The target is a thioredoxin family protein from Streptomyces.

Target sequence: MTATADLLAVTDADFEKEVIASPIPVLVEFTASWCSPCRMMLPVLTQLAAERAGALKVLTMDVESNPRTQSDYSVLAMPTLIGFRNGEPITSLVGAVSGLRLREHFAGLL

Starting nanobody (VHH), numbered sequentially along the chain: DVQLVESGGGLVQPGGSLRLSCAASESISSLFLLAWYRQGPGEQRELVAVIDASGEANYADSVKGRFTISRDNAKNMVYLLMSNLRPEDTAVYYCNRQKGGPWGQGTQVTVSS

Co-folded model of the target and the binder:
């Protein structure tokens, strides 16, 4: 997790509570410390989180520290973004994208 | 619960092609992720390809450009089209789903001249 924009992190230990049991939709970005495209996504995700505060939870998950969840969702490349609603994944996107593409792809969460 | 059964493996020469099939016992339209894994002799099982419900796919670096994963929700099938096969692709291939259950028996692919 980078310090930019203060996006909260989720871990293997709290994934159930923070993502599966969330009363609002959750967008999770799977990331790693070596992932430059993940850093490029931070401003985009921060803006989305601010726009949808209270209606969408935007979290990061470091795959180096959280291998169980990485394996559970077959994450091959970073960044991978997965949208969850009512505890179920509904769509995913691999790679860094523009804010427009992000909002179009995850419209079902918004 | 959905059972997934692999088939389509065989012996092929280097440079050859093979299409693996994964038949589901029930509808796969509700499954978000479907994936192919492989396990070579003495190796750990590794994720090879994944496809989400919208049809977006991702691949391990070792197979990009040579393998294509697809899903046919109407037929409850997942496929792995393998082309330009190499000896290092020799493995037992398995399909599975997100938060997967027990592994099936898999289907053997052997690439040898």
């Amino acid at each position: 997790m980078t310090a930019t924009a203060d996006l909260l992190a989720v871990t293997d230990a709290d994934f159930e509570k923070e993502v599966i049991a969330s009363p609002i939709p959750v967008l999770v970005e799977f990331t790693a410390s070596w992932c430059s495209p993940c850093r490029m996504m931070l401003p985009v995700l921060t803006q989305l989180a601010a726009e949808r505060a209270g209606a969408l939870k935007v979290l990061t998950m470091d795959v180096e520290s959280n291998p169980r969840t990485q394996s559970d969702y077959s994450v091959l490349a970073m960044p991978t973004l997965i949208g969850f609603r009512n505890g179920e994944p509904i769509t995913s996107l691999v790679g860094a994208v523009s804010g427009l593409r992000l909002r179009e792809h995850f419209a079902g969460l918004l | 619960d959905v059972q997934l059964v692999e088939s389509g493996g065989g012996l092929v020469q280097p440079g050859g092609s093979l299409r693996l099939s994964c038949a589901a016992s029930e509808s796969i339209s509700s499954l978000f992720l479907l994936a192919w894994y492989r396990q070579g002799p003495g190796e750990q099982r590794e994720l090879v390809a994944v496809i989400d419900a919208s049809g977006e796919a991702n691949y391990a670096d070792s197979v990009k450009g040579r393998f294509t994963i697809s899903r046919d929700n109407a037929k409850n099938m997942v496929y792995l089209l393998m082309s330009n096969l190499r000896p290092e692709d020799t493995a037992v291939y398995y399909c599975n789903r997100q938060k997967g259950g027990p592994w099936g028996q898999g289907t053997q692919v052997t690439v040898s001249s």

All structures and binding effects described here are computed predictions, and none has been measured.

## Mutant 1: Gln98Met

With Gln98Met, in the nanobody's CDR3, predicted affinity falls. The mutation exchanges a polar amide for a hydrophobic thioether of similar length. Neither the starting nanobody nor the mutant can be placed reliably on the target, so there are no contacts to explain the difference. The starting sequence remains the working design.

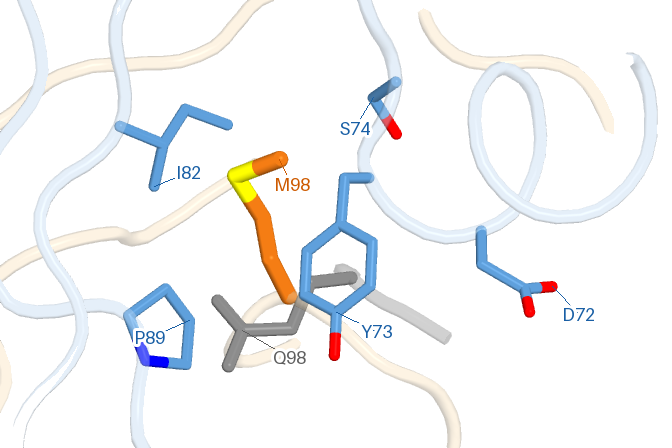
Gln98Met, with the old side chain in gray, the new one in orange, and target residues Asp72, Tyr73, Ser74, Ile82 and Pro89 in blue. Here and below, any dashes link polar atoms that lie close in one sampled model; the text follows the consensus of the predictions, so the two can differ.

## Mutant 2: Lys99Arg

The predicted effect of Lys99Arg, also in CDR3, is positive. With lysine the binding mode is uncertain, whereas Arg99 forms a salt bridge with target Glu16 and lies against the target's helical residues Asp72 and Tyr73. Its backbone also hydrogen-bonds to that of Asp72. Since the charge is unchanged, the benefit probably comes from arginine's longer reach and flat guanidinium group, which suits both a carboxylate and an aromatic ring. This mutant becomes the working design.

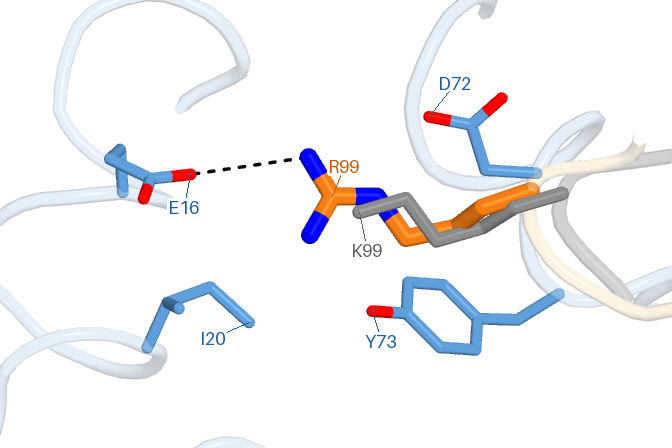
Lys99Arg, shown with target Glu16, Ile20, Asp72 and Tyr73.

## Mutant 3: Asp52Tyr

Asp52Tyr, in CDR2, raises predicted affinity. The aspartate hydrogen-bonds to target Ser92, while the tyrosine rests against Ser92 and Val94 of the same strand. Elsewhere, nanobody Phe32, Leu33 and Glu56 gain contacts with target Ile82, Ser74 and Val94, respectively. An aromatic ring plausibly covers this partly hydrophobic surface better than a short, charged side chain, letting its neighbours settle closer. Tyr52 is carried forward.

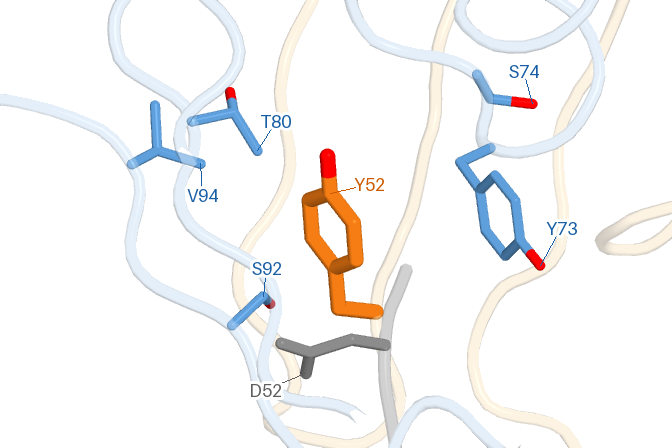
Asp52Tyr among target Tyr73, Ser74, Thr80, Ser92 and Val94.

## Mutant 4: Glu56Val

Glu56Val, in CDR2, leaves predicted affinity essentially unchanged. Glutamate leans on target Val94, but the shorter valine makes no persistent contact with the target. The glutamate's contact therefore seems to contribute little at this stage, and a hydrophobic replacement offers no advantage if it cannot reach the surface. The working design keeps Glu56.

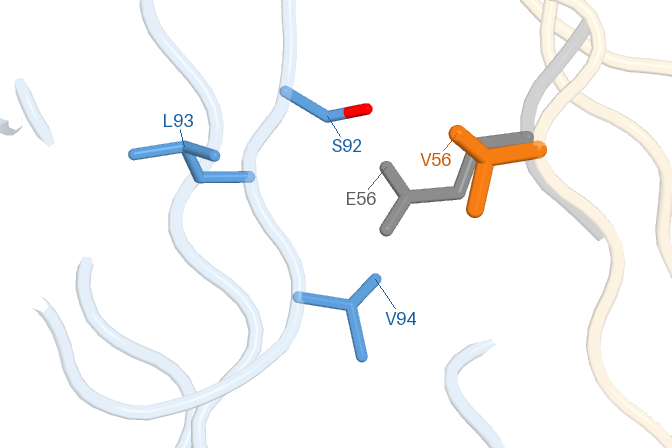
Glu56Val beside target Ser92, Leu93 and Val94.

## Mutant 5: Leu33Ala

For Leu33Ala, in CDR1, the predicted effect is strongly negative. Leucine sits against target Tyr73 and Ser74, where a helix gives way to a loop, and alanine maintains contact with neither. Nanobody Tyr52 gains a hydrogen bond to the backbone of target Ser74 but loses its contact with target Val94. This suggests that leucine both fills space at the interface and helps hold the nearby tyrosine in position. Leu33 stays.

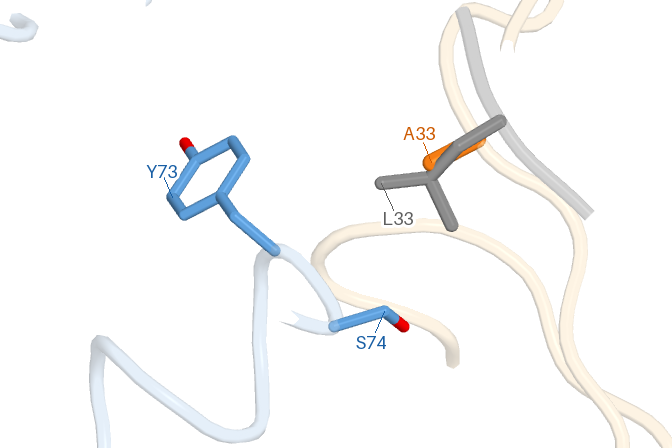
Leu33Ala, with target Tyr73 and Ser74.

## Mutant 6: Arg97Trp

Arg97Trp, in CDR3, makes predicted affinity fall sharply. The arginine only grazes target Asp72, and the tryptophan has no lasting target contact, while nanobody Tyr52 again loses its contact with target Val94. So slight a direct interaction hardly explains the size of the penalty. Arg97 may support the conformation of the binding loops, or the bulky indole may disturb it. The mutation is discarded.

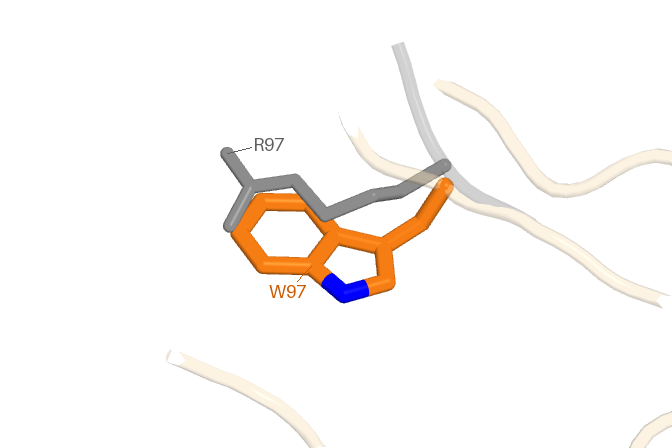
Arg97Trp, with no target residue near enough to be drawn.

## Mutant 7: Asn58Ala

With Asn58Ala, in CDR2, predicted affinity rises substantially. Both asparagine and alanine touch Leu76 in a target loop, so the contacts alone do not account for the gain. One possibility is that a methyl group is a better neighbour for leucine than an amide, which must give up some of its water without receiving a hydrogen bond from the target in return. Ala58 joins Tyr52 and Arg99 in the working design.

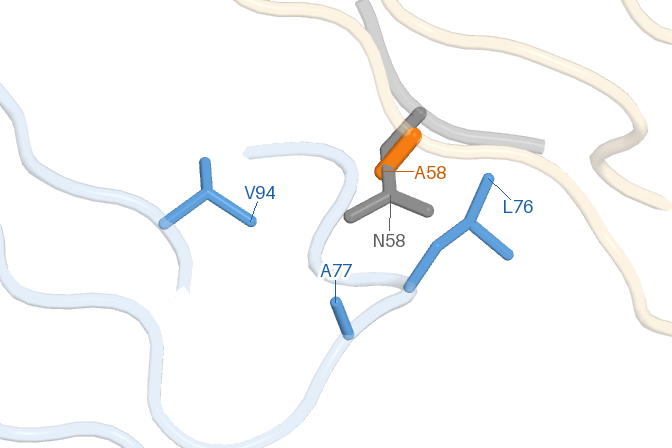
Asn58Ala near target Leu76, Ala77 and Val94.

## Mutant 8: Leu33Met + Glu56Thr

Leu33Met + Glu56Thr, spanning CDR1 and CDR2, has a negative predicted effect. Methionine preserves leucine's contacts with target Tyr73 and Ser74. In the working design, Glu56 now lies along target Leu93 and Val94 and hydrogen-bonds to the Val94 backbone, whereas threonine merely brushes target Ser92 and Val94.

Polar contacts also change elsewhere. Nanobody Tyr52 gains hydrogen bonds to the target backbone at Tyr73 and Ser74, as does nanobody Ser54 at Ser92. Framework Tyr37, however, loses its hydrogen bond to target Ser74, and nanobody Arg99 loses its salt bridge to target Glu16 and its backbone bond to target Asp72. The nanobody appears to shift unfavourably, though neither mutation can be blamed individually. Neither is kept.

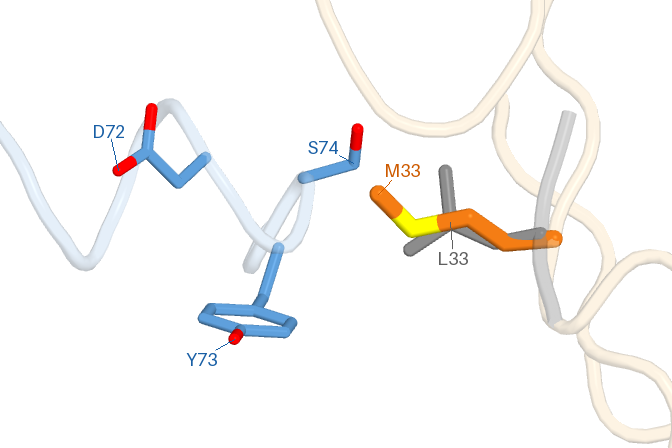
Leu33Met, shown with target Asp72, Tyr73 and Ser74.

## Mutant 9: Tyr52Leu + Arg99Pro

When Tyr52Leu + Arg99Pro alters CDR2 and CDR3 together, predicted affinity falls steeply. In the working design, Tyr52 covers target Ser92 and Val94, while Arg99 engages target Glu16, Asp72 and Tyr73. The mutant has no dependable binding mode. Leucine lacks the aromatic ring, and proline removes both the positive charge and the backbone NH while restricting the loop. Either change could be responsible, and the pair is dropped.

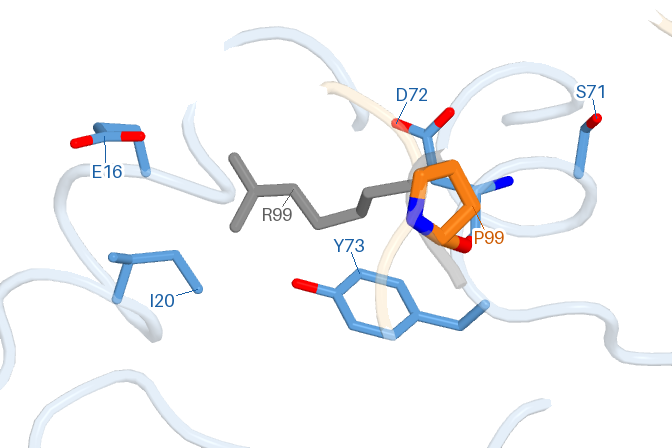
Arg99Pro, with target Glu16, Ile20, Ser71, Asp72 and Tyr73.

## Mutant 10: Leu33Tyr + Tyr52Trp

The predicted effect of Leu33Tyr + Tyr52Trp, in CDR1 and CDR2, is strongly negative. The existing side chains meet target Tyr73 and Ser74 from position 33, and target Ser92 and Val94 from position 52. Once both are enlarged, the nanobody can no longer be positioned with confidence. Crowding is a reasonable explanation, although this mutant cannot show which residue causes it. The working design is unchanged.

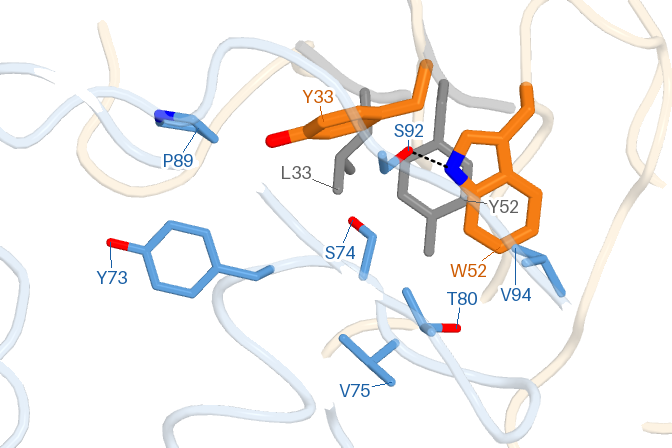
Leu33Tyr + Tyr52Trp amid target residues including Tyr73, Ser74, Ser92 and Val94.

## Mutant 11: Phe32Trp + Leu33Tyr

Phe32Trp + Leu33Tyr, at adjacent CDR1 positions, greatly lowers predicted affinity. Nanobody Phe32 nestles against the target's strand residues Ile82, Pro89, Ile90, Thr91 and Ser92, and Leu33 beside it meets target Tyr73 and Ser74. No reliable complex emerges for the mutant, perhaps because the larger rings do not fit. Leu33Tyr is shared with the preceding mutant, but appears alone in neither, so its own contribution is unresolved. Both mutations are set aside.

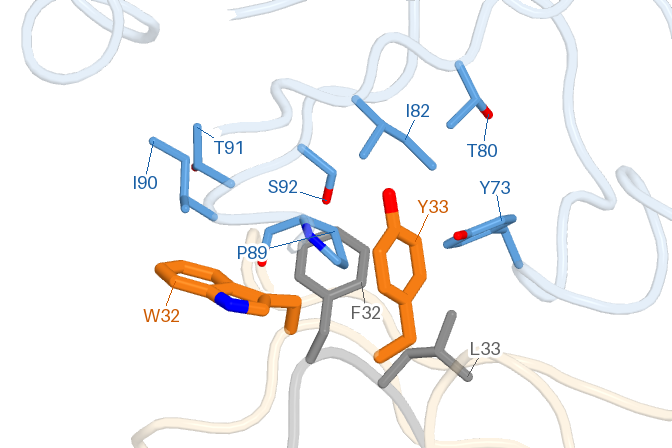
Phe32Trp + Leu33Tyr, with target Tyr73, Thr80, Ile82 and Pro89 through Ser92.

## Mutant 12: Tyr52Asp

Tyr52Asp restores the original CDR2 residue, and predicted affinity falls sharply. The ring that lies over target Ser92 and Val94 is removed, and the nanobody's placement becomes uncertain. Aspartate does permit a defined complex in mutant 2, which still has Asn58, so the severity may depend on the surrounding sequence. Both direct comparisons nevertheless favour tyrosine, which is retained.

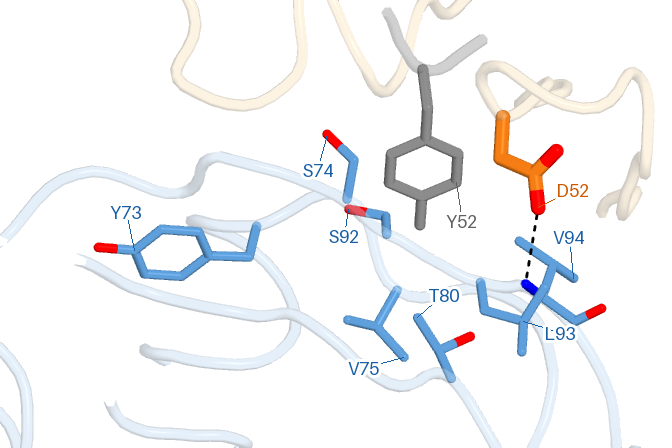
Tyr52Asp among target residues including Ser74, Thr80, Ser92 and Val94.

## Mutant 13: Ser54Glu + Gln98Met

For Ser54Glu + Gln98Met, in CDR2 and CDR3, the predicted effect is positive. Serine scarcely reaches target Ser92, but the longer glutamate rests against target Thr91, hydrogen-bonds to it and also bonds to the Ser92 backbone. Methionine keeps glutamine's contact with target Tyr73 and extends to target Pro89, a suitable partner for a flexible, nonpolar chain. In exchange, nanobody Ala58 parts from target Leu76, and nanobody Arg99 loses its salt bridge with target Glu16 and its close packing against target Tyr73.

Both mutations enter the working design. Gln98Met alone is unfavourable in the starting sequence, but that background has no defined binding mode. Here both new residues add contacts, and the gain cannot be assigned to either.

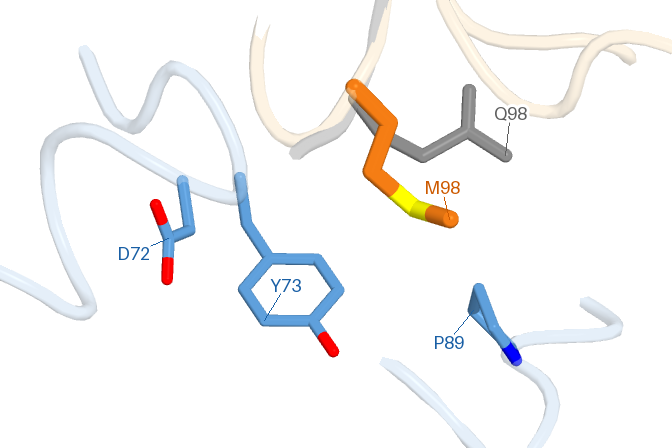
Gln98Met beside target Asp72, Tyr73 and Pro89.

## Mutant 14: Phe32Trp

On its own, Phe32Trp in CDR1 has a strongly negative predicted effect. Phenylalanine occupies the target patch formed by Ile82 and Pro89 through Ser92, whereas tryptophan leaves the nanobody without a convincing orientation. The indole is probably too large, or of an unsuitable shape, for this site. In this background the penalty needs no accompanying change at nanobody position 33. Phe32 is kept.

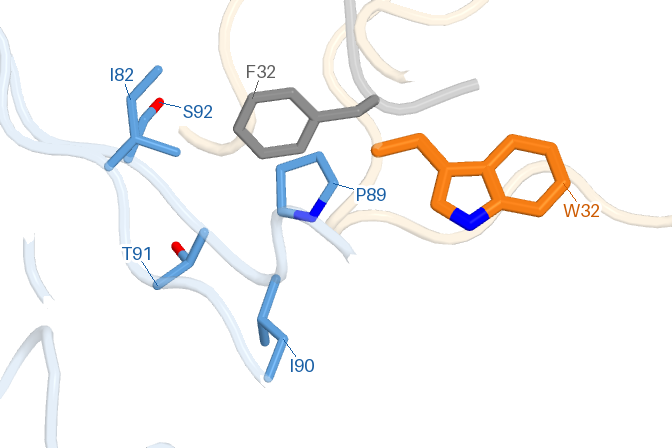
Phe32Trp, with target Ile82, Pro89, Ile90, Thr91 and Ser92.

## Mutant 15: Phe32Ile

With Phe32Ile, predicted affinity again falls a long way. Isoleucine still touches target Pro89, Ile90 and Thr91, but no longer reaches Ile82 or Ser92. Nanobody Leu33 and Tyr52 lose contact with target Tyr73 and Ser92, respectively, and nanobody Glu54 loses its hydrogen bond to target Thr91.

New interactions do not compensate: nanobody Tyr37 bonds to the backbone of target Ser71, while nanobody Leu47 and Met98 meet target Val75 and Ile82, respectively. Together with the tryptophan result, this suggests that the site needs phenylalanine's size and flat shape as well as its hydrophobicity. The working design stands.

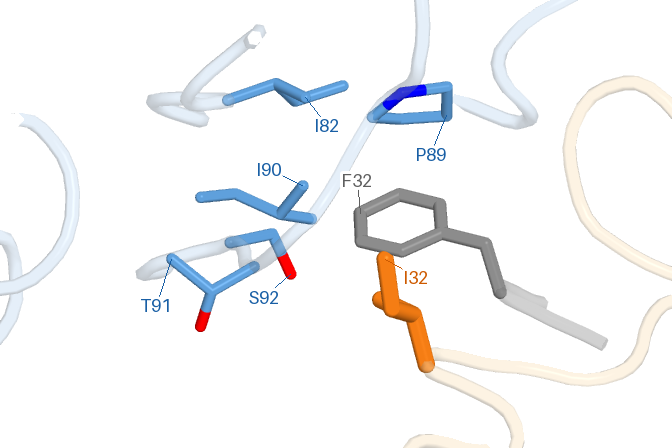
Phe32Ile facing target Ile82 and Pro89 through Ser92.

## Mutant 16: Tyr52Thr + Glu56Asp

Tyr52Thr + Glu56Asp shortens two CDR2 side chains, and the predicted effect is strongly negative. Before the change, Tyr52 contacts target Ser92 and Val94, while Glu56 lies along target Leu93 and Val94 and bonds to the latter's backbone. Afterwards, no binding mode is well supported. Both replacements may fall short of the strand, even though aspartate preserves the charge, but their effects cannot be separated. Neither is adopted.

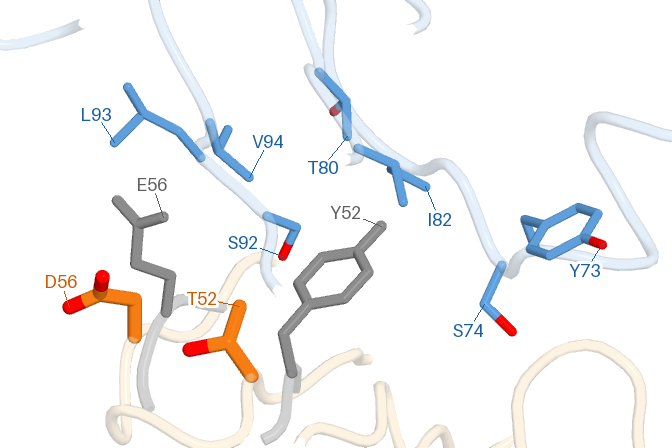
Tyr52Thr + Glu56Asp, with target residues including Ser74, Ser92, Leu93 and Val94.

## Mutant 17: Tyr52His

Tyr52His, in CDR2, causes a large fall in predicted affinity. Tyrosine's contacts with target Ser92 and Val94 give way to a complex too uncertain to interpret. Histidine is aromatic but smaller and more polar, so aromaticity alone appears insufficient. A need for a broad, largely nonpolar ring of tyrosine's size would fit every variant at this position, although leucine, tryptophan and threonine occur only alongside other mutations. Tyr52 remains.

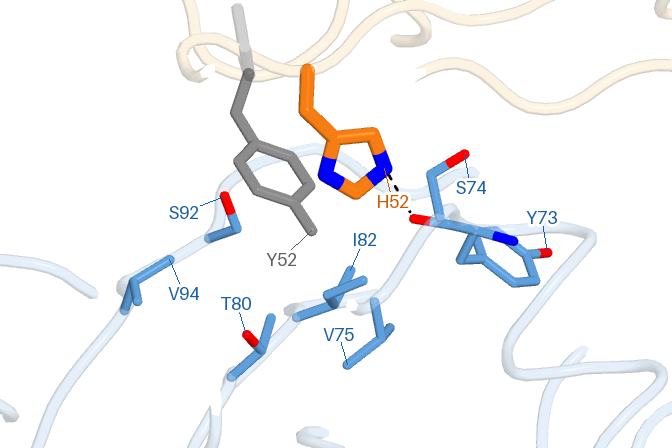
Tyr52His among target residues including Tyr73, Ser74, Ser92 and Val94.

## The final design

The best design overall is mutant 13, which carries Asp52Tyr + Ser54Glu + Asn58Ala + Gln98Met + Lys99Arg. Its predicted affinity is far higher than that of the starting nanobody, and its interface is modelled with confidence.

Final sequence: DVQLVESGGGLVQPGGSLRLSCAASESISSLFLLAWYRQGPGEQRELVAVIYAEGEAAYADSVKGRFTISRDNAKNMVYLLMSNLRPEDTAVYYCNRMRGGPWGQGTQVTVSS

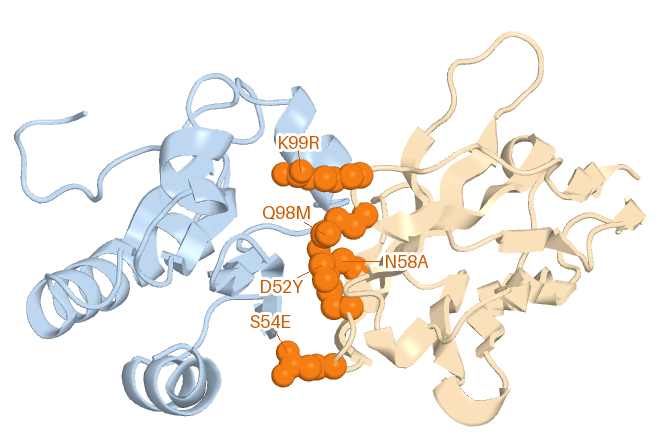
The whole final complex, with the target in pale blue, the nanobody in pale orange and the side chains that differ from the start as orange spheres.

## What the target asks of a binder

The predictions favour a closely fitted, mostly nonpolar centre. Nanobody Phe32 covers target Ile82 and Pro89 through Ser92, nanobody Leu33 meets target Tyr73 and Ser74, and nanobody Tyr52 lies over target Ser92 and Val94. Nanobody Tyr37, Leu47 and Val50 also gather around target Ser74, although no mutant tests them.

Around this centre, the favoured design uses long side chains. Its glutamates at 54 and 56 hydrogen-bond to the backbone of the target strand, though valine at 56 is neutral in an earlier background. Its methionine at 98, favourable when introduced with Glu54, spans target Tyr73 and Pro89. Arginine is preferred to lysine at nanobody position 99, where it ends up hydrogen-bonded to target Tyr73 and the Asp72 backbone, and the salt bridge to target Glu16 appears dispensable. Alanine at nanobody position 58 and arginine at 97 are preferred to the alternatives examined, for reasons the contacts leave open.

The predictions argue against enlarging or shrinking the nanobody's Phe32, trimming its Leu33, or replacing its Tyr52 with a smaller polar residue. At these central positions, the expected benefit lies in matching the size and shape of the target surface, and added bulk brings no predicted gain over phenylalanine, leucine and tyrosine.